Client: The target is a bacterial peptidyl-prolyl cis-trans isomerase: MLSDRDWLVRREAAAGLVGLGAPGPEPAPLELGRDVAWYREGLLQTAPPRRLELQTERGSFQIELAGREAPLTVLSFLKLAGQGYFDGLAFHRVVPDFVVQGGDPRGDGWGGPGYALRDEINRLRYGRGAVGMALSGPDTGGSQFFVTLSPQPHLDGGYTVFGRVVAGLEVLDRVRQGDRILAVREVAAGRAGLR

The starting nanobody, numbered sequentially along its chain, is: QVQLVESGGGLVQAGGSLRLSCAASRRLLPDYAIAWFRQAPGKEREFVAKIDWATGSTTYGDSVKGRFTISRDKGKNTVYLQMDSLKPEDTAVYYCAAGSSFNRSTSESAFKYWGQGTQVTVSS

A model of the two together, with the target as the first chain:
């Protein structure tokens, strides 16, 4: 059974190949250990509702993260956001009445953070404003995410739902392919009198 | 369940052209990507081209880039592979496949639904 440290090494080697500017070998699915303590630690850090505000060229929207349903995915997303990872990244794929997709540092659908996450398939459904993890096969989630613009029930159970848009949904209707995420910051969940 | 039916294969001389068609049995949803693969005798199945059903965005294998063009007609629920400047090395059974547009992989394991294939033979 591979440790989390071992799969990071394999991912960084694959990311180096992809970083040469052409579609490279697909990142291999990472086998994470099934350590209950590791999973419990993720839950403790992400179970209280946490929110991110994403500032875009079209305005800002807020995502409430589903830490109980997808703790490792949420923990990774929070870590990347705190590092400024998404700053300047484009929404490289925008499909009207379907999804807005971003989080790819390459801008071509092949980039990621140099590691992969196990799928955390859960009971959450893809209604308007659901936030899902893009994949290259089972257990290949990285940094690419999508937000559904309308109900998409055919996606249910196929991709980790790790959040929902709780403010600024109308901004997503205005996002165009190539628009950039300007900044991502954590905001207080349930801020009184402010949405 | 999506069923895919290829057509348009045949015998052609080197330097010639063929157009393959892949008709889907039901309306494709925005989350589909449609690809062509090929398998020559004694070789592994090789990725040829892929199109995002919703956006029309395309990806090509290195061996066919610049010679082959994948396209779609949403009204006919059909994907095409225009093959120009054919070489004897293009001789293979060509398969149409469907998978998720969220899956960036060009590996055959990323595609769930497959047609039965159509033979393309390029004579020298």
């Amino acid at each position: 059974m591979l440790s989390d440290r071992d799969w990071l090494v394999r991912r960084e080697a694959a990311a180096g190949l992809v970083g040469l500017g052409a579609p490279g070998p697909e990142p291999a699915p990472l086998e994470l250990g099934r350590d209950v303590a590791w999973y419990r630690e993720g839950l403790l850090q992400t179970a209280p509702p946490r929110r991110l505000e994403l500032q875009t060229e079209r305005g800002s929207f807020q995502i409430e993260l589903a830490g109980r349903e997808a703790p490792l995915t949420v923990l990774s997303f929070l870590k990347l956001a705190g590092q400024g990872y998404f700053d300047g990244l484009a929404f490289h794929r925008v499909v009207p009445d379907f999804v807005v997709q971003g989080g790819d540092p390459r801008g071509d659908g092949w980039g990621g953070p140099g590691y992969a996450l196990r799928d955390e398939i859960n009971r959450l459904r893809y209604g308007r404003g659901a936030v899902g993890m893009a994949l290259s096969g089972p257990d290949t989630g990285g940094s690419q995410f999508f937000v559904t613009l309308s109900p998409q029930p055919h996606l249910d159970g196929g991709y980790t739902v790790f959040g929902r848009v709780v403010a600024g949904l109308e901004v997503l209707d205005r996002v165009r392919q190539g628009d950039r995420i300007l900044a991502v910051r954590e905001v207080a969940a349930g801020r009184a009198g402010l949405r | 369940q999506v069923q895919l039916v290829e057509s348009g294969g045949g015998l052609v001389q080197a330097g010639g052209s063929l157009r393959l068609s892949c008709a889907a049995s039901r309306r494709l949803l925005p989350d589909y990507a449609i690809a062509w693969f090929r398998q020559a005798p004694g070789k592994e199945r090789e990725f040829v081209a892929k199109i995002d059903w919703a956006t029309g965005s395309t990806t090509y294998g290195d061996s066919v880039k610049g010679r082959f063009t994948i396209s779609r007609d949403k009204g006919k629920n059909t994907v095409y592979l225009q093959m120009d400047s054919l070489k004897p090395e293009d001789t293979a059974v060509y398969y149409c496949a469907a998978g998720s547009s969220f899956n960036r992989s060009t590996s055959e394991s990323a595609f769930k639904y497959w047609g039965q294939g159509t033979q393309v033979t390029v004579s020298s």

Consultant: Every structure and outcome here is computed, and none rests on a binding measurement.

Client: Is Asp31Val/Asp52Gln predicted to bind more strongly than the starting design?

Consultant: No, more weakly. Asp31 in CDR1 hydrogen-bonds to the target's His154, and Asp52 in CDR2 forms a salt bridge with its Arg93. The swaps remove both charges and leave no reliable pose, though either could be responsible.

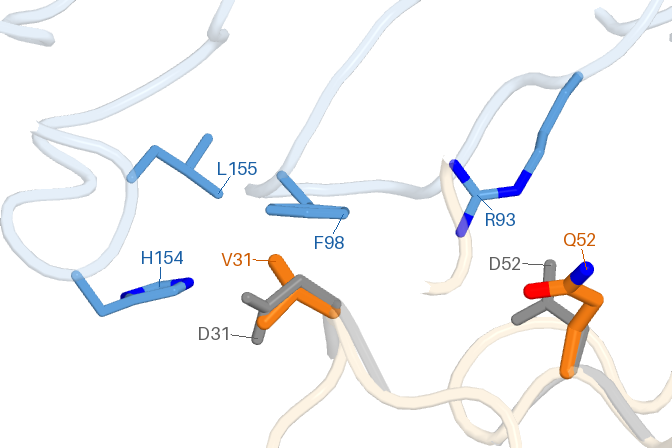
Asp31Val/Asp52Gln overlaid on the earlier pose near target Arg93 and His154, with old side chains gray, new ones orange and target residues blue. Only one of the repeated predictions is pictured each time, with dashes for its possible hydrogen bonds; the description keeps to bonds found in a majority of the models.

Client: Is Pro30Leu expected to gain affinity?

Consultant: No, predicted affinity falls. Pro30 in CDR1 rests against the target's Phe98. Leucine is also nonpolar, yet gives no dependable pose, so the contacts offer no explanation.

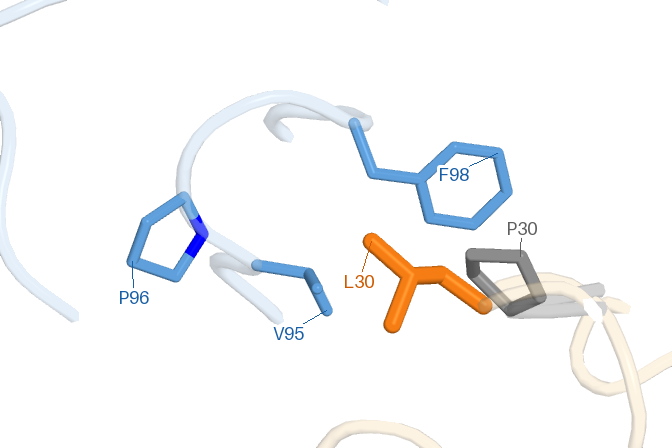
Pro30Leu near target Val95 and Phe98.

Client: Ser100Tyr: keep or toss?

Consultant: Toss; modelled binding worsens. Ser100 in CDR3 hydrogen-bonds to the target's Tyr159. With tyrosine the binder's placement becomes uncertain, perhaps because the ring cannot fit where a small hydroxyl does.

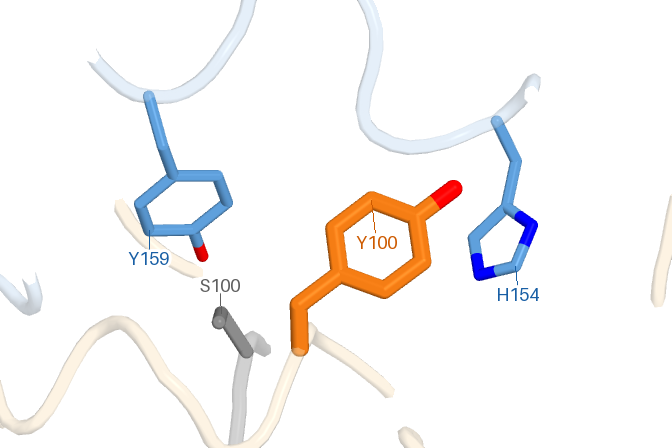
Ser100Tyr near target His154 and Tyr159.

Client: Would predicted binding be better or worse after Pro30His?

Consultant: Much worse, with no convincing pose. A polar ring may be a poor substitute for proline against the target's Phe98.

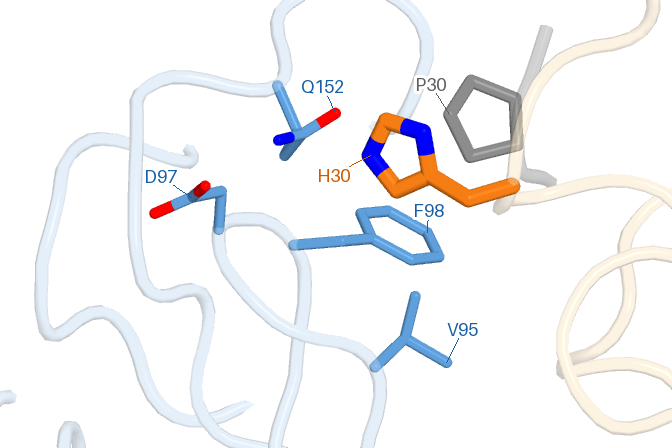
Pro30His near target Asp97 and Phe98.

Client: Is Ser105Asp a stronger binder in the predictions?

Consultant: No, about equivalent, so the starting design remains the current lead. Either side chain at this CDR3 position only grazes the target's Trp110 and Ser136, which probably explains why the charge matters little.

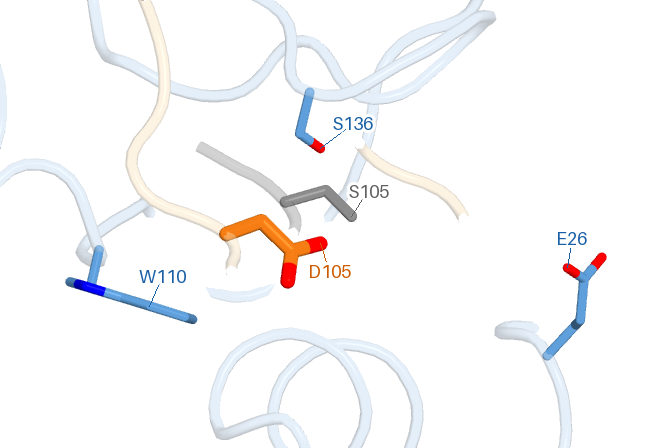
Ser105Asp near target Trp110 and Ser136.

Client: Does Asp52Asn/Phe102Arg raise computed affinity?

Consultant: No, it drops sharply, and no trustworthy pose emerges. Phe102 in CDR3 nestles among the target's Phe98, Val99, Phe146, Leu155 and Tyr159. Arginine would put a charge in that hydrophobic pocket, while asparagine gives up the salt bridge to target Arg93. Either could be costly.

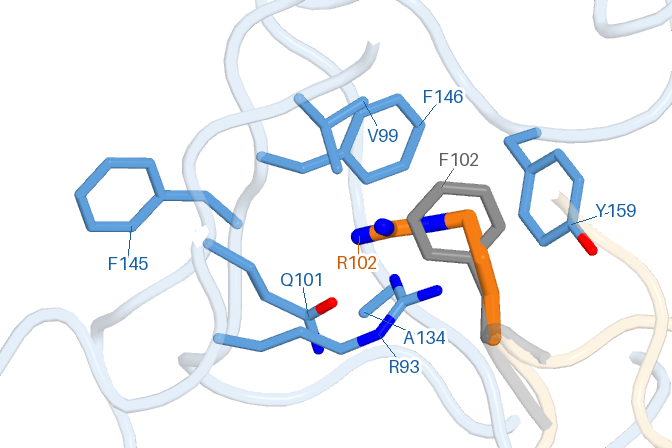
Phe102Arg overlaid on the earlier pose near target Val99, Phe146 and Tyr159.

Client: Keep or toss Asn103Leu/Ala110Tyr?

Consultant: Keep; predicted binding improves greatly, making this the current lead. In CDR3, Asn103 lies against only the target's Ser136, whereas leucine also reaches Ala134, Leu135 and Gln144. The binder's Ala110 has no steady contact, while tyrosine meets target Ser136, Gly137 and Thr140. The binder's Pro30 backbone and Ser100 also gain hydrogen bonds, and its Thr59 meets target Trp110. Broader packing plausibly helps, but neither swap can claim the credit alone.

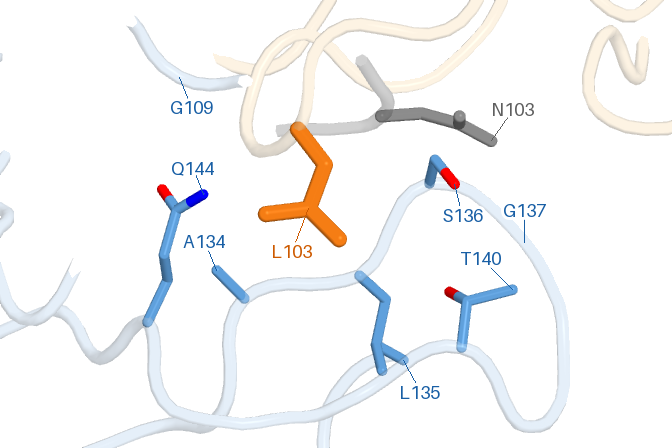
Asn103Leu near target Ala134, Leu135, Ser136 and Gln144.

Client: Should we expect better or worse binding from Asp52Leu/Thr106Val?

Consultant: Far worse, without a credible pose. Thr106 in CDR3 only brushes the target's Trp110, so I suspect the lost salt bridge to its Arg93 matters more, although the swaps are not separated.

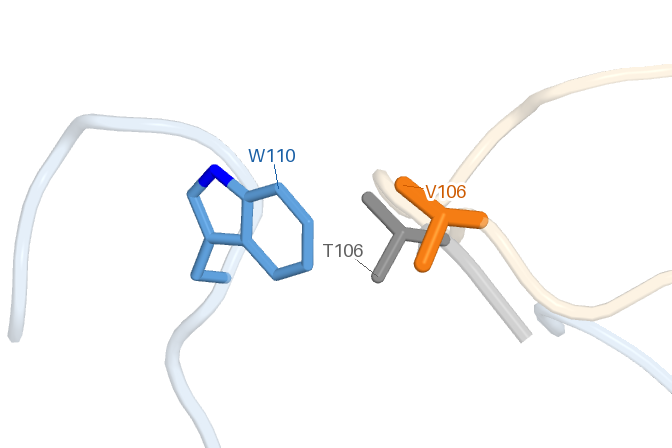
Thr106Val near target Trp110.

Client: Is Leu103Tyr/Arg104Lys predicted to outbind the current lead?

Consultant: No, it is much weaker. Tyrosine keeps the target's Leu135 and Ser136 but loses Ala134 and Gln144. Lysine, next along CDR3, still lies against target Gly109 and Trp110, but lacks Arg104's hydrogen bonds to the Asp108 and Gly109 backbone. One swap may be disturbing its neighbor.

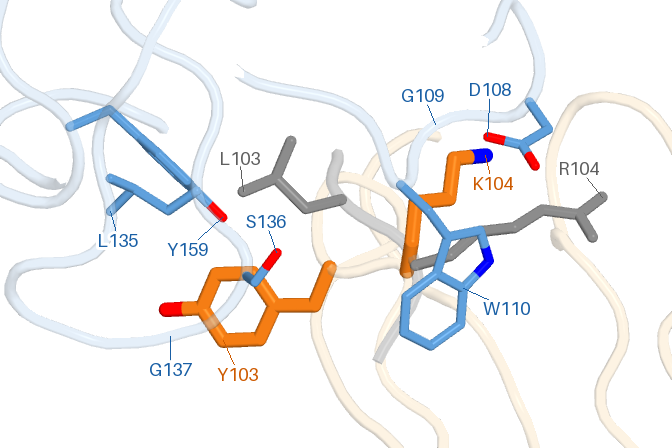
Leu103Tyr/Arg104Lys near target Asp108, Trp110, Leu135 and Ser136.

Client: Does Ser101Asn/Leu103Met bring a modelled affinity gain?

Consultant: No, a loss. Ser101 in CDR3 hydrogen-bonds to the target's Arg93, which asparagine hardly reaches. Methionine retains leucine's partners and adds a backbone hydrogen bond with target Leu135. That casts suspicion on asparagine, though binder Thr59 and Ser100 also lose packing.

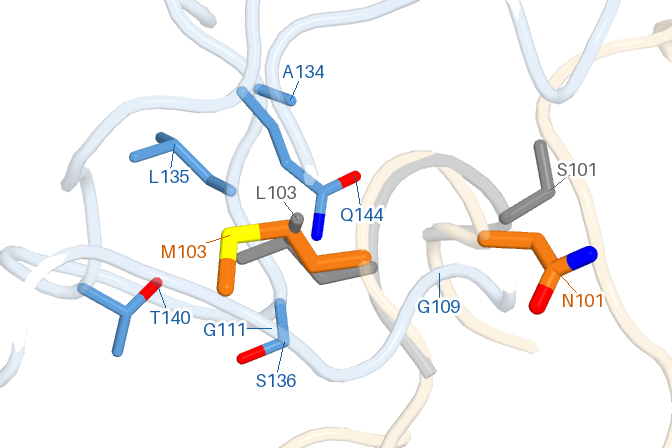
Ser101Asn/Leu103Met near target Ala134, Leu135 and Gln144.

Client: And Leu103Ser, keep or toss?

Consultant: Toss; computed binding worsens. Serine hydrogen-bonds to the target's Ser136 but gives up Ala134, Leu135 and Gln144, and binder Ala54, Thr59 and Arg104 lose contacts too. A hydrogen bond apparently cannot replace leucine's nonpolar bulk.

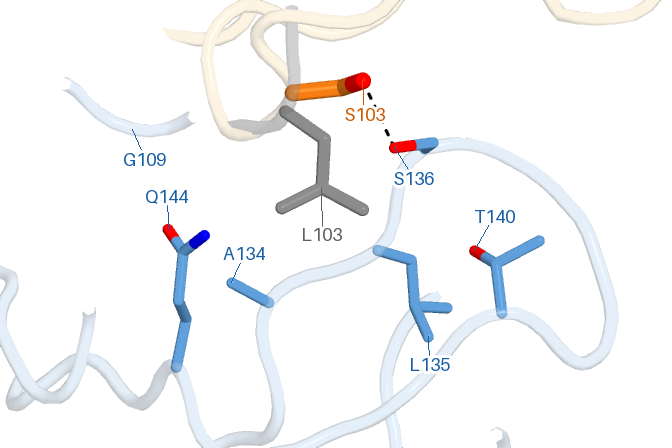
Leu103Ser near target Ala134, Leu135, Ser136 and Gln144.

Client: Is the prediction better or worse with Asp31Tyr/Asp52Asn?

Consultant: Much worse, and the pose is unresolved. The swaps remove the acidic partners of target His154 and Arg93 together, so their costs cannot be told apart.

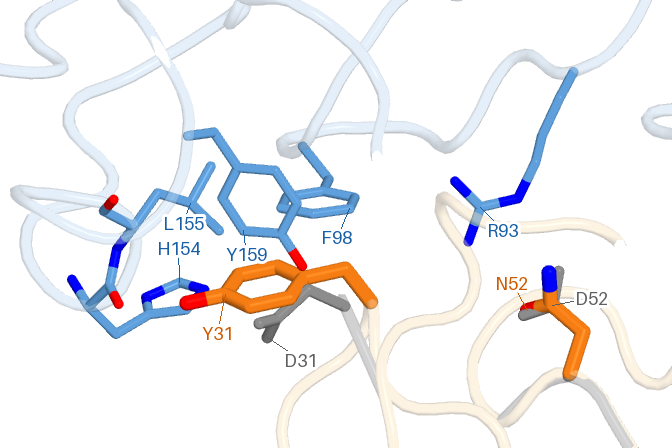
Asp31Tyr/Asp52Asn overlaid on the earlier pose near target Arg93 and His154.

Client: Is Asp31Leu expected to be a stronger binder?

Consultant: No, far weaker, with no reliable pose. Asp31 touches the target's Leu155, which might suit leucine, but leucine cannot hydrogen-bond to target His154. This single swap suggests that aspartate's polarity or compact shape matters.

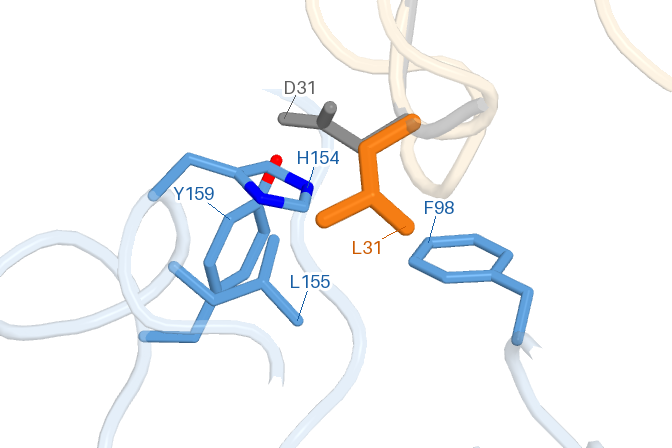
Asp31Leu overlaid on the earlier pose near target His154 and Leu155.

Client: Does Arg104Lys alone increase predicted affinity?

Consultant: Yes, and it becomes the current lead. Lysine preserves arginine's hydrogen bonds and packing along the target's Asp108, Gly109 and Trp110, and now also nestles against Asp108. The binder's Leu103 trades target Ala134 for Thr140 and gains a backbone hydrogen bond with Leu135. The slimmer side chain may let CDR3 settle better. This also points to tyrosine as the problem in Leu103Tyr/Arg104Lys.

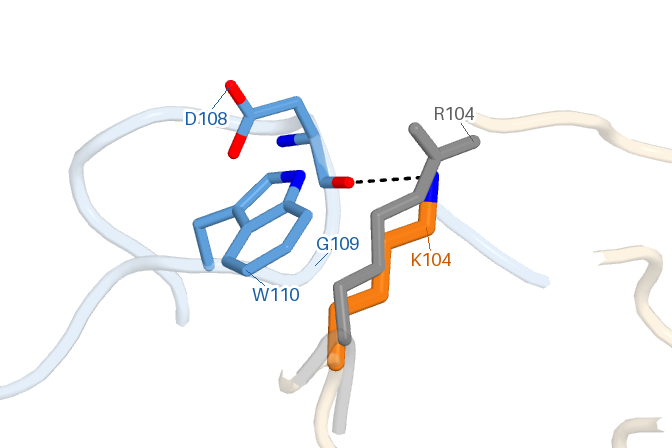
Arg104Lys near target Asp108, Gly109 and Trp110.

Client: Pro30Leu/Tyr32Leu: keep or toss?

Consultant: Either; modelled binding is about the same, so the current lead stays. Leu30 retains proline's contact with target Phe98 and its backbone hydrogen bond to Arg93, though binder Asp31 loses its bond to target His154. Neither residue at CDR1 position 32 makes steady contact. Leu30 is tolerated here, unlike in the starting design, so its effect seems to depend on the surrounding sequence.

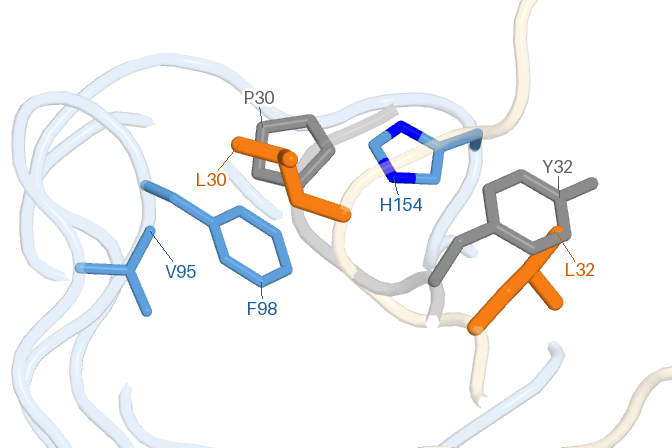
Pro30Leu/Tyr32Leu near target Val95, Phe98 and His154.

Client: Would the binder be expected to do better or worse after Tyr110Thr?

Consultant: Neither, it should be similar, and tyrosine stays. Threonine keeps the target's Ser136 but loses Gly137 and Thr140, suggesting that tyrosine's extra reach contributes little.

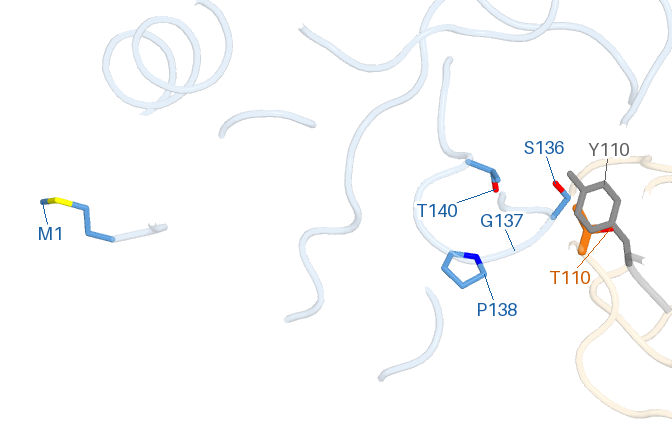
Tyr110Thr near target Ser136, Gly137 and Thr140.

Client: Is Tyr110His computed to bind more strongly than the current lead?

Consultant: Yes, more strongly, so it takes over. Histidine loses the target's Thr140 but stays against Ser136 and Gly137 and adds a hydrogen bond to Ser136. That polar contact, which tyrosine and threonine lack, is the likely reason.

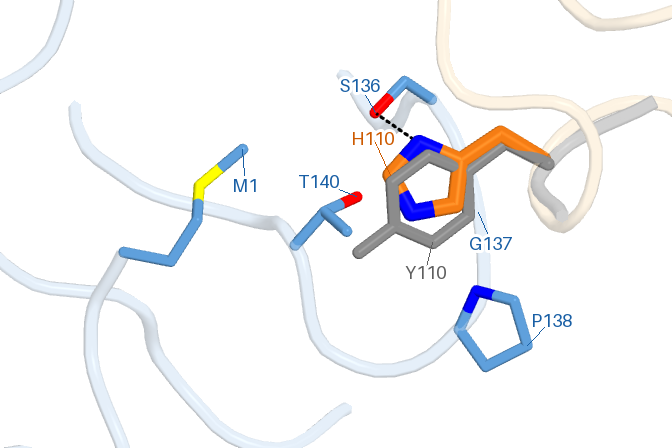
Tyr110His near target Ser136, Gly137 and Thr140.

Client: Which design is best overall?

Consultant: The one carrying Asn103Leu/Arg104Lys/Ala110His, with a confidently modelled interface and far better predicted binding than the start: QVQLVESGGGLVQAGGSLRLSCAASRRLLPDYAIAWFRQAPGKEREFVAKIDWATGSTTYGDSVKGRFTISRDKGKNTVYLQMDSLKPEDTAVYYCAAGSSFLKSTSESHFKYWGQGTQVTVSS

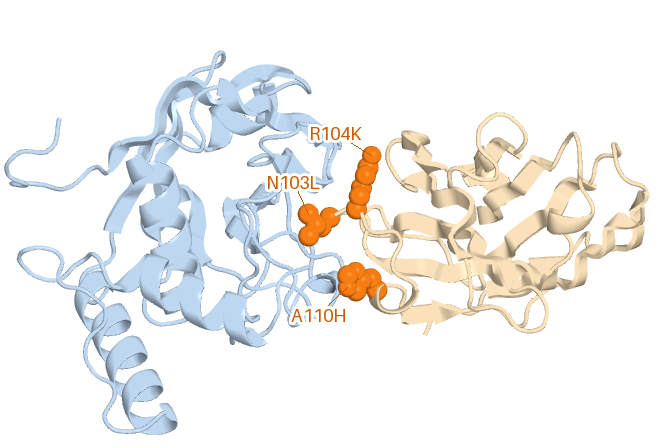
The whole final complex, with the target pale blue, the binder pale orange and side chains that differ from the start as orange spheres.

Client: What does this target want from a binder?

Consultant: The predictions favor a hydrophobic center with well-matched polar contacts around it. In the binder's CDR3, that means aromatic Phe102 in the pocket lined by target Phe98, Phe146 and Leu155, and aliphatic Leu103 against target Leu135 and Gln144. They favor Lys104 along the target's Asp108 to Trp110 loop, and His110 hydrogen-bonding to its Ser136.

They also favor keeping the binder's small Ser100 and Ser101, which bond to target Tyr159 and Arg93, and its acidic Asp31 and Asp52, which face target His154 and Arg93. The case for Asp52, Ser101 and Phe102 is less direct, since none is swapped alone. Binder position 105 tolerates aspartate, but the predictions advise against removing either interface acid, or placing histidine at 30, tyrosine at 100, or serine and probably tyrosine at 103.